# Mutating a nanobody against the small subunit of exodeoxyribonuclease 7

The target, exodeoxyribonuclease 7 small subunit from Succinivibrionaceae: MSDNKMHSLEERFAQLQEIISKLEQGNLSLDESIEAYTAGMKLAASCRSTLDEMQAKVQAAREQAQVVTATNAPSGTNQ

The starting binder, a 113-residue nanobody: QVQLQESGGGLVQPGGSLRLSCAASGTTLSLYTVGWYRQAPGKERELVASIKSSGRLKYAESVEGRFTISRDNVKNTLYLQMNSLKPEDTAMYYCRDRLGDSWGQGTQVTVSS

In silico complex, binder last:
Amino acid sequence: MSDNKMHSLEERFAQLQEIISKLEQGNLSLDESIEAYTAGMKLAASCRSTLDEMQAKVQAAREQAQVVTATNAPSGTNQ
Amino acid sequence: QVQLQESGGGLVQPGGSLRLSCAASGTTLSLYTVGWYRQAPGKERELVASIKSSGRLKYAESVEGRFTISRDNVKNTLYLQMNSLKPEDTAMYYCRDRLGDSWGQGTQVTVSS
């Protein structure tokens, strides 16, 4: 189950959704609300950081694929 | 800040029972989904059981009917009652905090004939 960052991200996002639902129900004490909100903010920041890392990896892979395509592409123009 | 301490592991014969505890501080367990994971030698860590803030339970198929997760909100403690233990249940057992990035030290469960 705890395989890689992608699976952990899904678990963290599900936890964030649960926290948001709890806060929206409006039946938490003030102390519980502050704790849940703080945990939610930390969790959202963690999810955002992971997504940024994934975007960077995807962009790097796309750039590598474009380099390969450019070097292998048939060319109708003189190089 | 958030601390998780597992206890209750040990050596038992097949068919035996153990009760694991995870005492938490720095967090209110009842606000989140929390659970037990295990890792056998040479294998990946896997979910054993979880309890949502709503109280809804989830179990791995291999333990359903034999294990029971529960939470004591007054003591802020998570439990795993393990019955009808099998050698396949031998593993280090961990509880996991609300953010999913903290683990306890683990408690060893060994089921051997």

The site was helical. The binder's CDR1 loop lay against target Gln15, Glu18, Glu35 and nearby nonpolar residues, CDR2 also met Glu18, and CDR3 reached Glu11, Gln15, Ala39 and Leu43. Numbering is sequential along each chain and follows no antibody scheme.

All structures and changes in binding were computed, not measured.

## Round 1: Position 28

The first mutation put arginine in place of binder Thr28, which hydrogen-bonded to target Glu35 through backbone and side chain. Carrying it, the modelled complex appeared more stable than the starting one, and it was kept. Arg28 retained the backbone bond, formed a salt bridge with Glu35 and lay against target Glu32. A long, positive side chain probably suited this acidic patch.

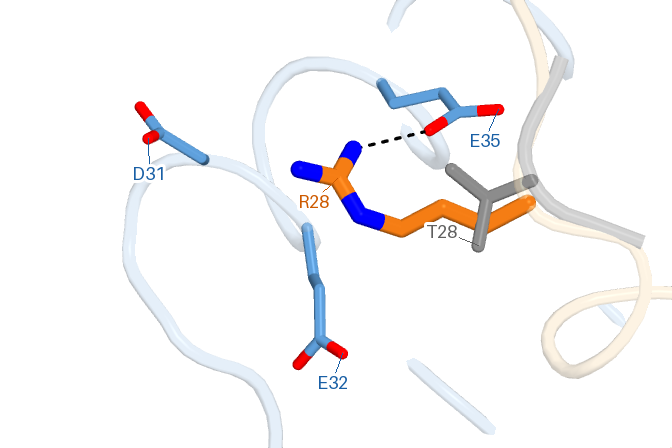
Arginine (orange) in place of Thr28 (gray), with target Asp31, Glu32 and Glu35 (blue). Throughout, dashed lines are the polar contacts of just the one model drawn; the discussion ignores those that don't recur across predictions.

## Round 2: Position 98

Phenylalanine was tried in place of binder Arg98, which made a backbone hydrogen bond to target Gln15 and sat near the like-charged target Lys42. Predicted binding went down, and arginine stayed. Phe98 only grazed Gln15, while binder Leu99 lost target Lys42 and Leu43. These losses may have outweighed any relief from repulsion.

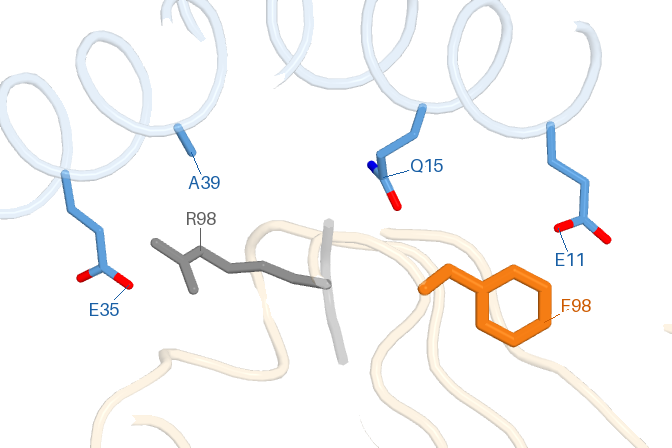
Phenylalanine in place of Arg98, with target Glu11, Gln15, Glu35 and Ala39.

## Round 3: Positions 28 and 31

Asparagine went in place of binder Arg28, the partner of target Glu35, and valine in place of Leu31, which touched target Leu28 and Glu35. Where these mutations were made, predicted affinity fell sharply, and both were dropped. The binder could not be placed reliably. Lost charge or shorter reach might have been responsible, but neither mutation was tested alone.

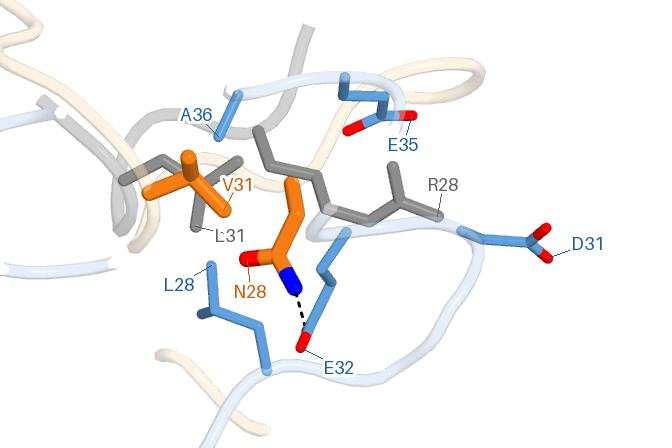
Asparagine and valine in place of Arg28 and Leu31, with target Leu28, Glu32 and Glu35.

## Round 4: Positions 33 and 99

This round put lysine in place of binder Thr33, which hydrogen-bonded to target Gln15 and Glu18, and tyrosine in place of Leu99, which rested on target Ala39, Lys42 and Leu43. With both, the complex was expected to form less readily, so neither was kept. Lys33 touched Glu18 without a hydrogen bond or salt bridge, and Tyr99 lost Ala39. Either larger side chain may have fitted poorly.

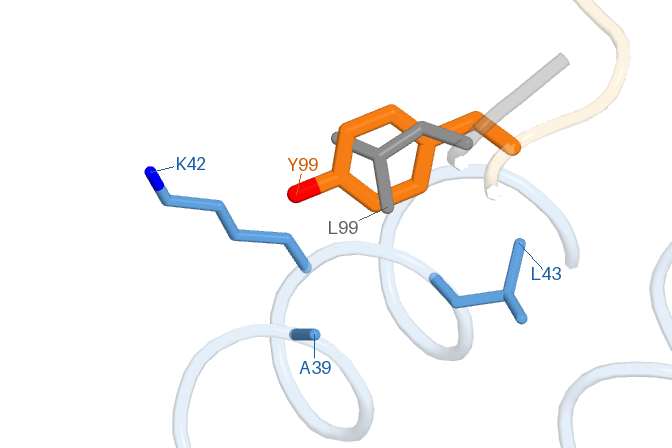
Tyrosine in place of Leu99, with target Ala39, Lys42 and Leu43.

## Round 5: Positions 33 and 53

Isoleucine went in place of binder Thr33 and alanine in place of Ser53; both old hydroxyls bonded to target Glu18. Carrying the pair, the modelled complex appeared more stable, and this became the best design so far. Ile33 packed against target Ala14, Gln15 and Glu18, while backbone bonds persisted from Ile33 to Gln15 and from Ala53 to Glu18. The added packing plausibly repaid the lost hydroxyl bonds.

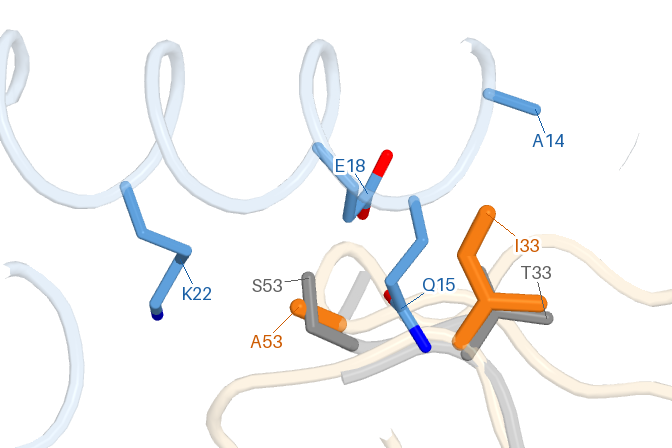
Isoleucine and alanine in place of Thr33 and Ser53, with target Ala14, Gln15, Glu18 and Lys22.

## Round 6: Position 54

Arginine was tried in place of binder Ser54, which made a backbone hydrogen bond to target Glu18. Predicted binding stayed about level, and serine was retained. Arg54 found no lasting partner and binder Ala53 lost Glu18, but binder Ser30 gained a backbone bond to target Lys22, perhaps compensating.

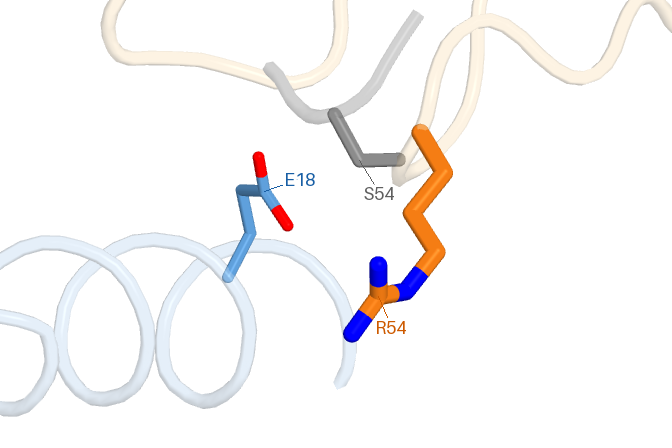
Arginine in place of Ser54, with target Glu18.

## Round 7: Position 33

Threonine returned in place of binder Ile33, which lay against target Ala14, Gln15 and Glu18. With this reversal, predicted affinity dropped steeply, so isoleucine remained. No dependable binding geometry emerged. Threonine had been tolerated alongside binder Ser53, which suggested that isoleucine's packing mattered especially once that serine's hydroxyl was gone.

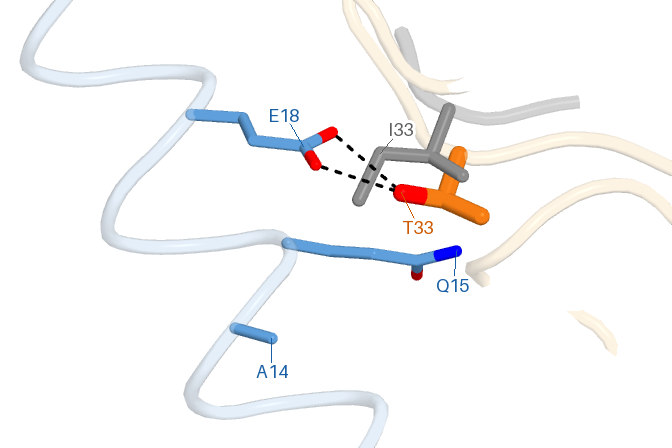
Threonine in place of Ile33, with target Ala14, Gln15 and Glu18.

## Round 8: Positions 30 and 32

Tyrosine went in place of binder Ser30, which brushed target Lys22, and leucine in place of Tyr32, which contacted target Gln15, Ile19 and Ala39 and hydrogen-bonded to Glu35. After both mutations, the complex was expected to form far less readily, and they were discarded. The binder's position was uncertain. Losing the ring at 32 or adding bulk at 30 could each have contributed.

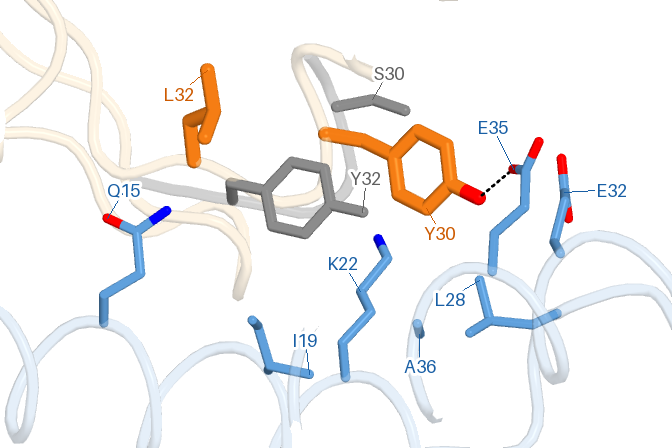
Tyrosine and leucine in place of Ser30 and Tyr32, with target Gln15, Ile19, Lys22 and Glu35.

## Round 9: Positions 31 and 32

Next came glycine in place of binder Leu31, which touched target Leu28 and Glu35, and phenylalanine in place of Tyr32, whose hydroxyl bonded to Glu35. Carrying these, the modelled complex appeared far less stable than the best design so far, which stood. Its contacts could not be trusted. An aromatic ring at 32 was apparently insufficient without the hydroxyl and the neighbouring leucine.

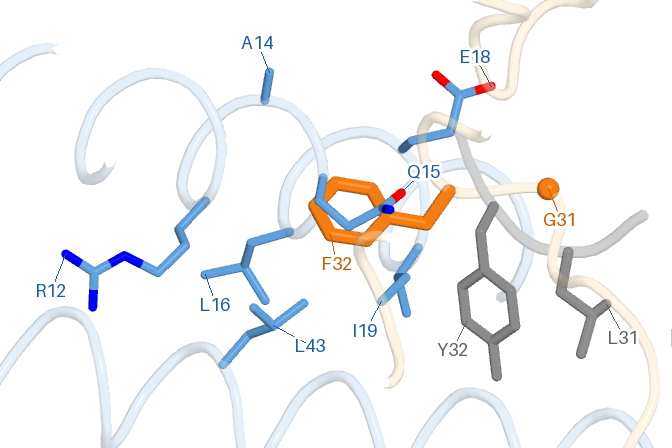
Glycine and phenylalanine in place of Leu31 and Tyr32, overlaid on the earlier pose, with target Gln15, Glu18 and Ile19.

## Round 10: Positions 27 and 28

Arginine went in place of binder Thr27, which hydrogen-bonded to target Glu35, and tryptophan in place of Arg28, which formed a salt bridge with it. Predicted binding went far down, and neither was kept. No convincing placement was found. A positive charge at 27 seemingly could not make up for a bulky, neutral residue at 28, although either mutation could have done the damage.

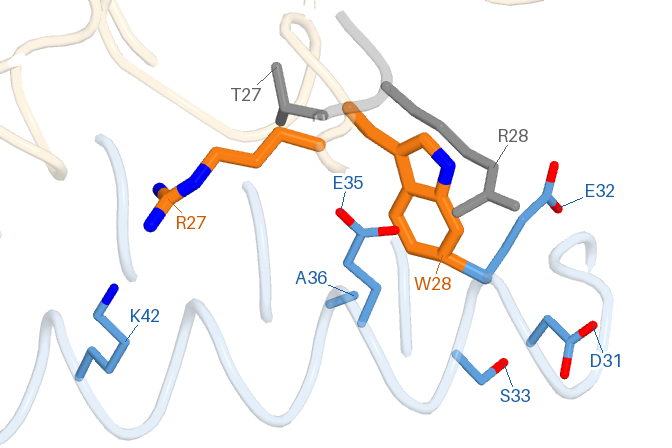
Arginine and tryptophan in place of Thr27 and Arg28, with target Asp31, Glu32 and Glu35.

## Round 11: Positions 52 and 99

This round put threonine in place of binder Lys52, which leaned on target Glu18, and asparagine in place of Leu99, which met target Ala39, Lys42 and Leu43. Where both were made, predicted affinity slipped, and they were set aside. Thr52 scarcely reached Glu18, and Asn99 only skimmed Leu43. Reduced packing at either position was a likely cause.

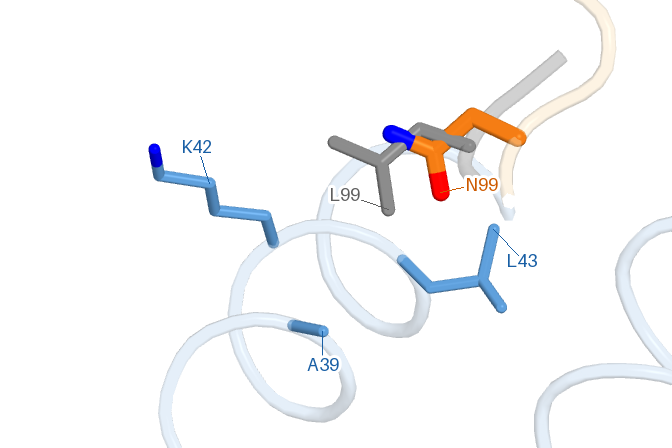
Asparagine in place of Leu99, with target Ala39, Lys42 and Leu43.

## Round 12: Position 52

Leucine alone was tried in place of binder Lys52, beside target Glu18. With it, the complex was expected to form far less readily, so lysine stayed. The model gave no reliable contacts to explain so large a loss. Lysine's charge may have complemented the glutamate even without a salt bridge.

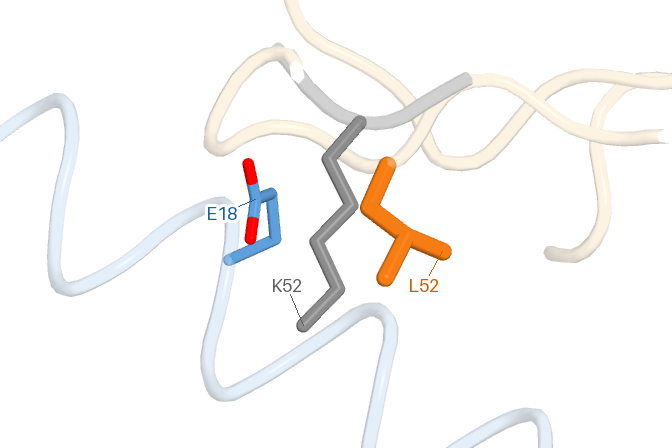
Leucine in place of Lys52, overlaid on the earlier pose, with target Glu18.

## Round 13: Position 99

Isoleucine went in place of binder Leu99, which spanned target Ala39, Lys42 and Leu43. Carrying this isomer, the modelled complex appeared less stable, and leucine was retained. Ile99 reached only Ala39. Both residues are nonpolar, so shape probably mattered: isoleucine branches closer to the backbone.

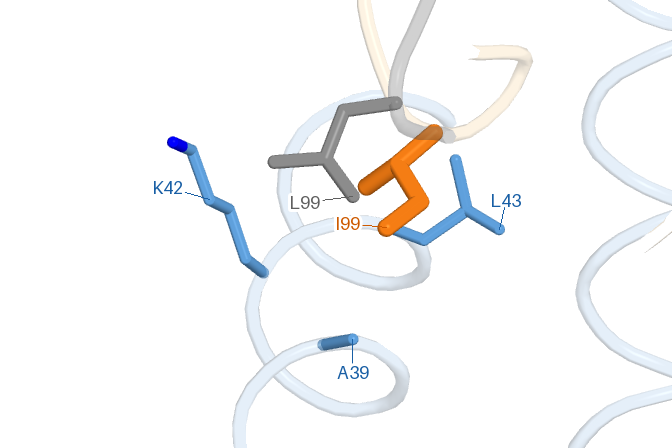
Isoleucine in place of Leu99, with target Ala39, Lys42 and Leu43.

## Round 14: Positions 27 and 98

Serine went in place of binder Thr27, which bonded to target Glu35, and phenylalanine in place of Arg98, which contacted target Gln15 and Ala39 near Lys42. Predicted binding went up, and both were carried forward.

Ser27 made little contact with Glu35. Phe98 lay against target Ser8 and Glu11, with a backbone bond to Arg12. Its neighbours changed partners too: binder Asp97 and Leu99 engaged target Gln15, Leu99 left target Lys42 and Leu43, and binder Arg96 lost its salt bridge to Glu11. Phenylalanine had lowered predicted binding in round 2, so this arrangement may have depended on Ser27, on the round 5 mutations, or on both.

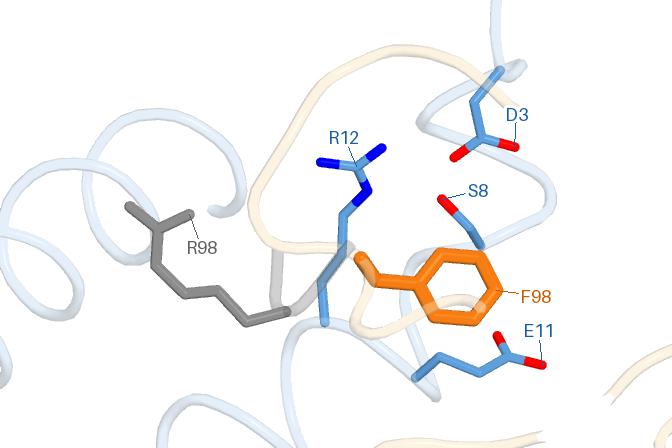
Phenylalanine in place of Arg98, with the old binder overlaid on the new pose beside target Asp3, Ser8, Glu11 and Arg12.

## Round 15: Positions 96 and 99

Glutamine was tried in place of binder Arg96, now salt-bridged to target Asp3 and near target Arg12, with isoleucine in place of Leu99, which touched target Gln15. Where both were made, predicted affinity fell far, and they were rejected. The binder shifted: Gln96 met target His7, Ile99 met target Leu43, and Phe98 left target Ser8 and Glu11. Losing the salt bridge, changing the branching at 99, or both may have unseated the loop.

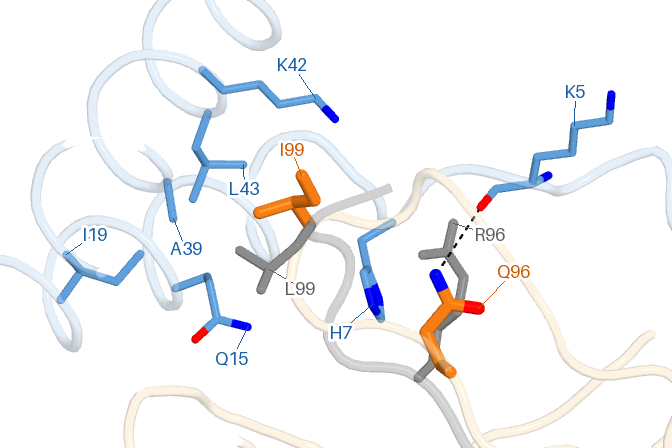
Glutamine and isoleucine in place of Arg96 and Leu99, with target His7, Gln15 and Leu43.

## Round 16: Positions 30 and 31

Valine went in place of binder Ser30, at the edge of target Lys22, and isoleucine in place of Leu31, which rested on target Leu28, Glu32 and Glu35. With this pair, the complex was expected to form far less readily, and neither was adopted. No clear binding mode remained. Side chains branching near the backbone might have distorted CDR1.

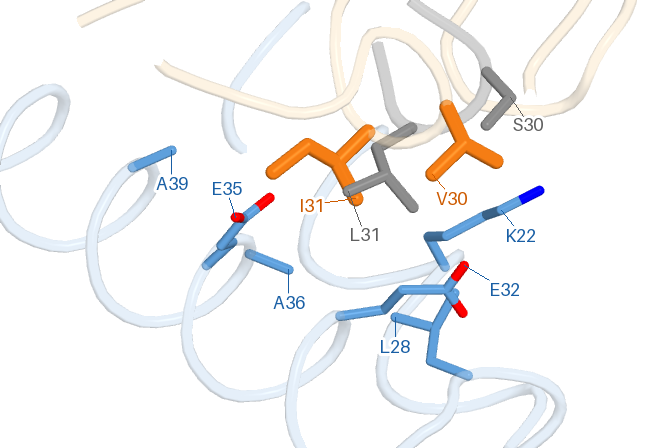
Valine and isoleucine in place of Ser30 and Leu31, with target Lys22, Leu28, Glu32 and Glu35.

## The resulting design

The best design overall came from round 14 and carried Ser27, Arg28, Ile33, Ala53 and Phe98. It was predicted to bind far better than the start, through a confidently modelled interface.

Its sequence: QVQLQESGGGLVQPGGSLRLSCAASGSRLSLYIVGWYRQAPGKERELVASIKASGRLKYAESVEGRFTISRDNVKNTLYLQMNSLKPEDTAMYYCRDFLGDSWGQGTQVTVSS

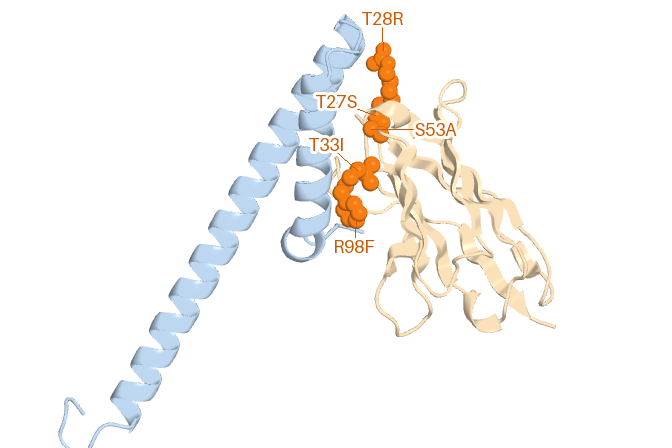
The final complex, with the target pale blue, the binder pale orange and side chains that differ from the start as orange spheres.

## What this target wants from a binder

In CDR1, the predictions favored arginine at 28 against target Glu32 and Glu35, and nonpolar isoleucine at 33 against target Ala14, Gln15 and Glu18. They also favored keeping binder Leu31 and Tyr32: every variant altering either fared far worse, although each carried a second mutation.

In CDR2, target Glu18 was best served by lysine at 52 and by backbone hydrogen bonds from small residues at 53 and 54. Alanine at 53 was favored only alongside Ile33.

In CDR3, the favored arrangement set Phe98 against target Ser8 and Glu11, Leu99 against target Gln15, and Arg96 against target Asp3. Binder Asp101 formed salt bridges with target Lys5 and Arg12, and binder Trp103 held target Met1 and Asp3, though neither position was varied.

The predictions argued against leucine at 52, against replacing Leu99 even with its isomer, and, from paired mutations only, against removing Arg28 or Arg96. They also cautioned against judging a residue apart from its neighbours, since Phe98 was unfavorable in one background and part of the best design in another.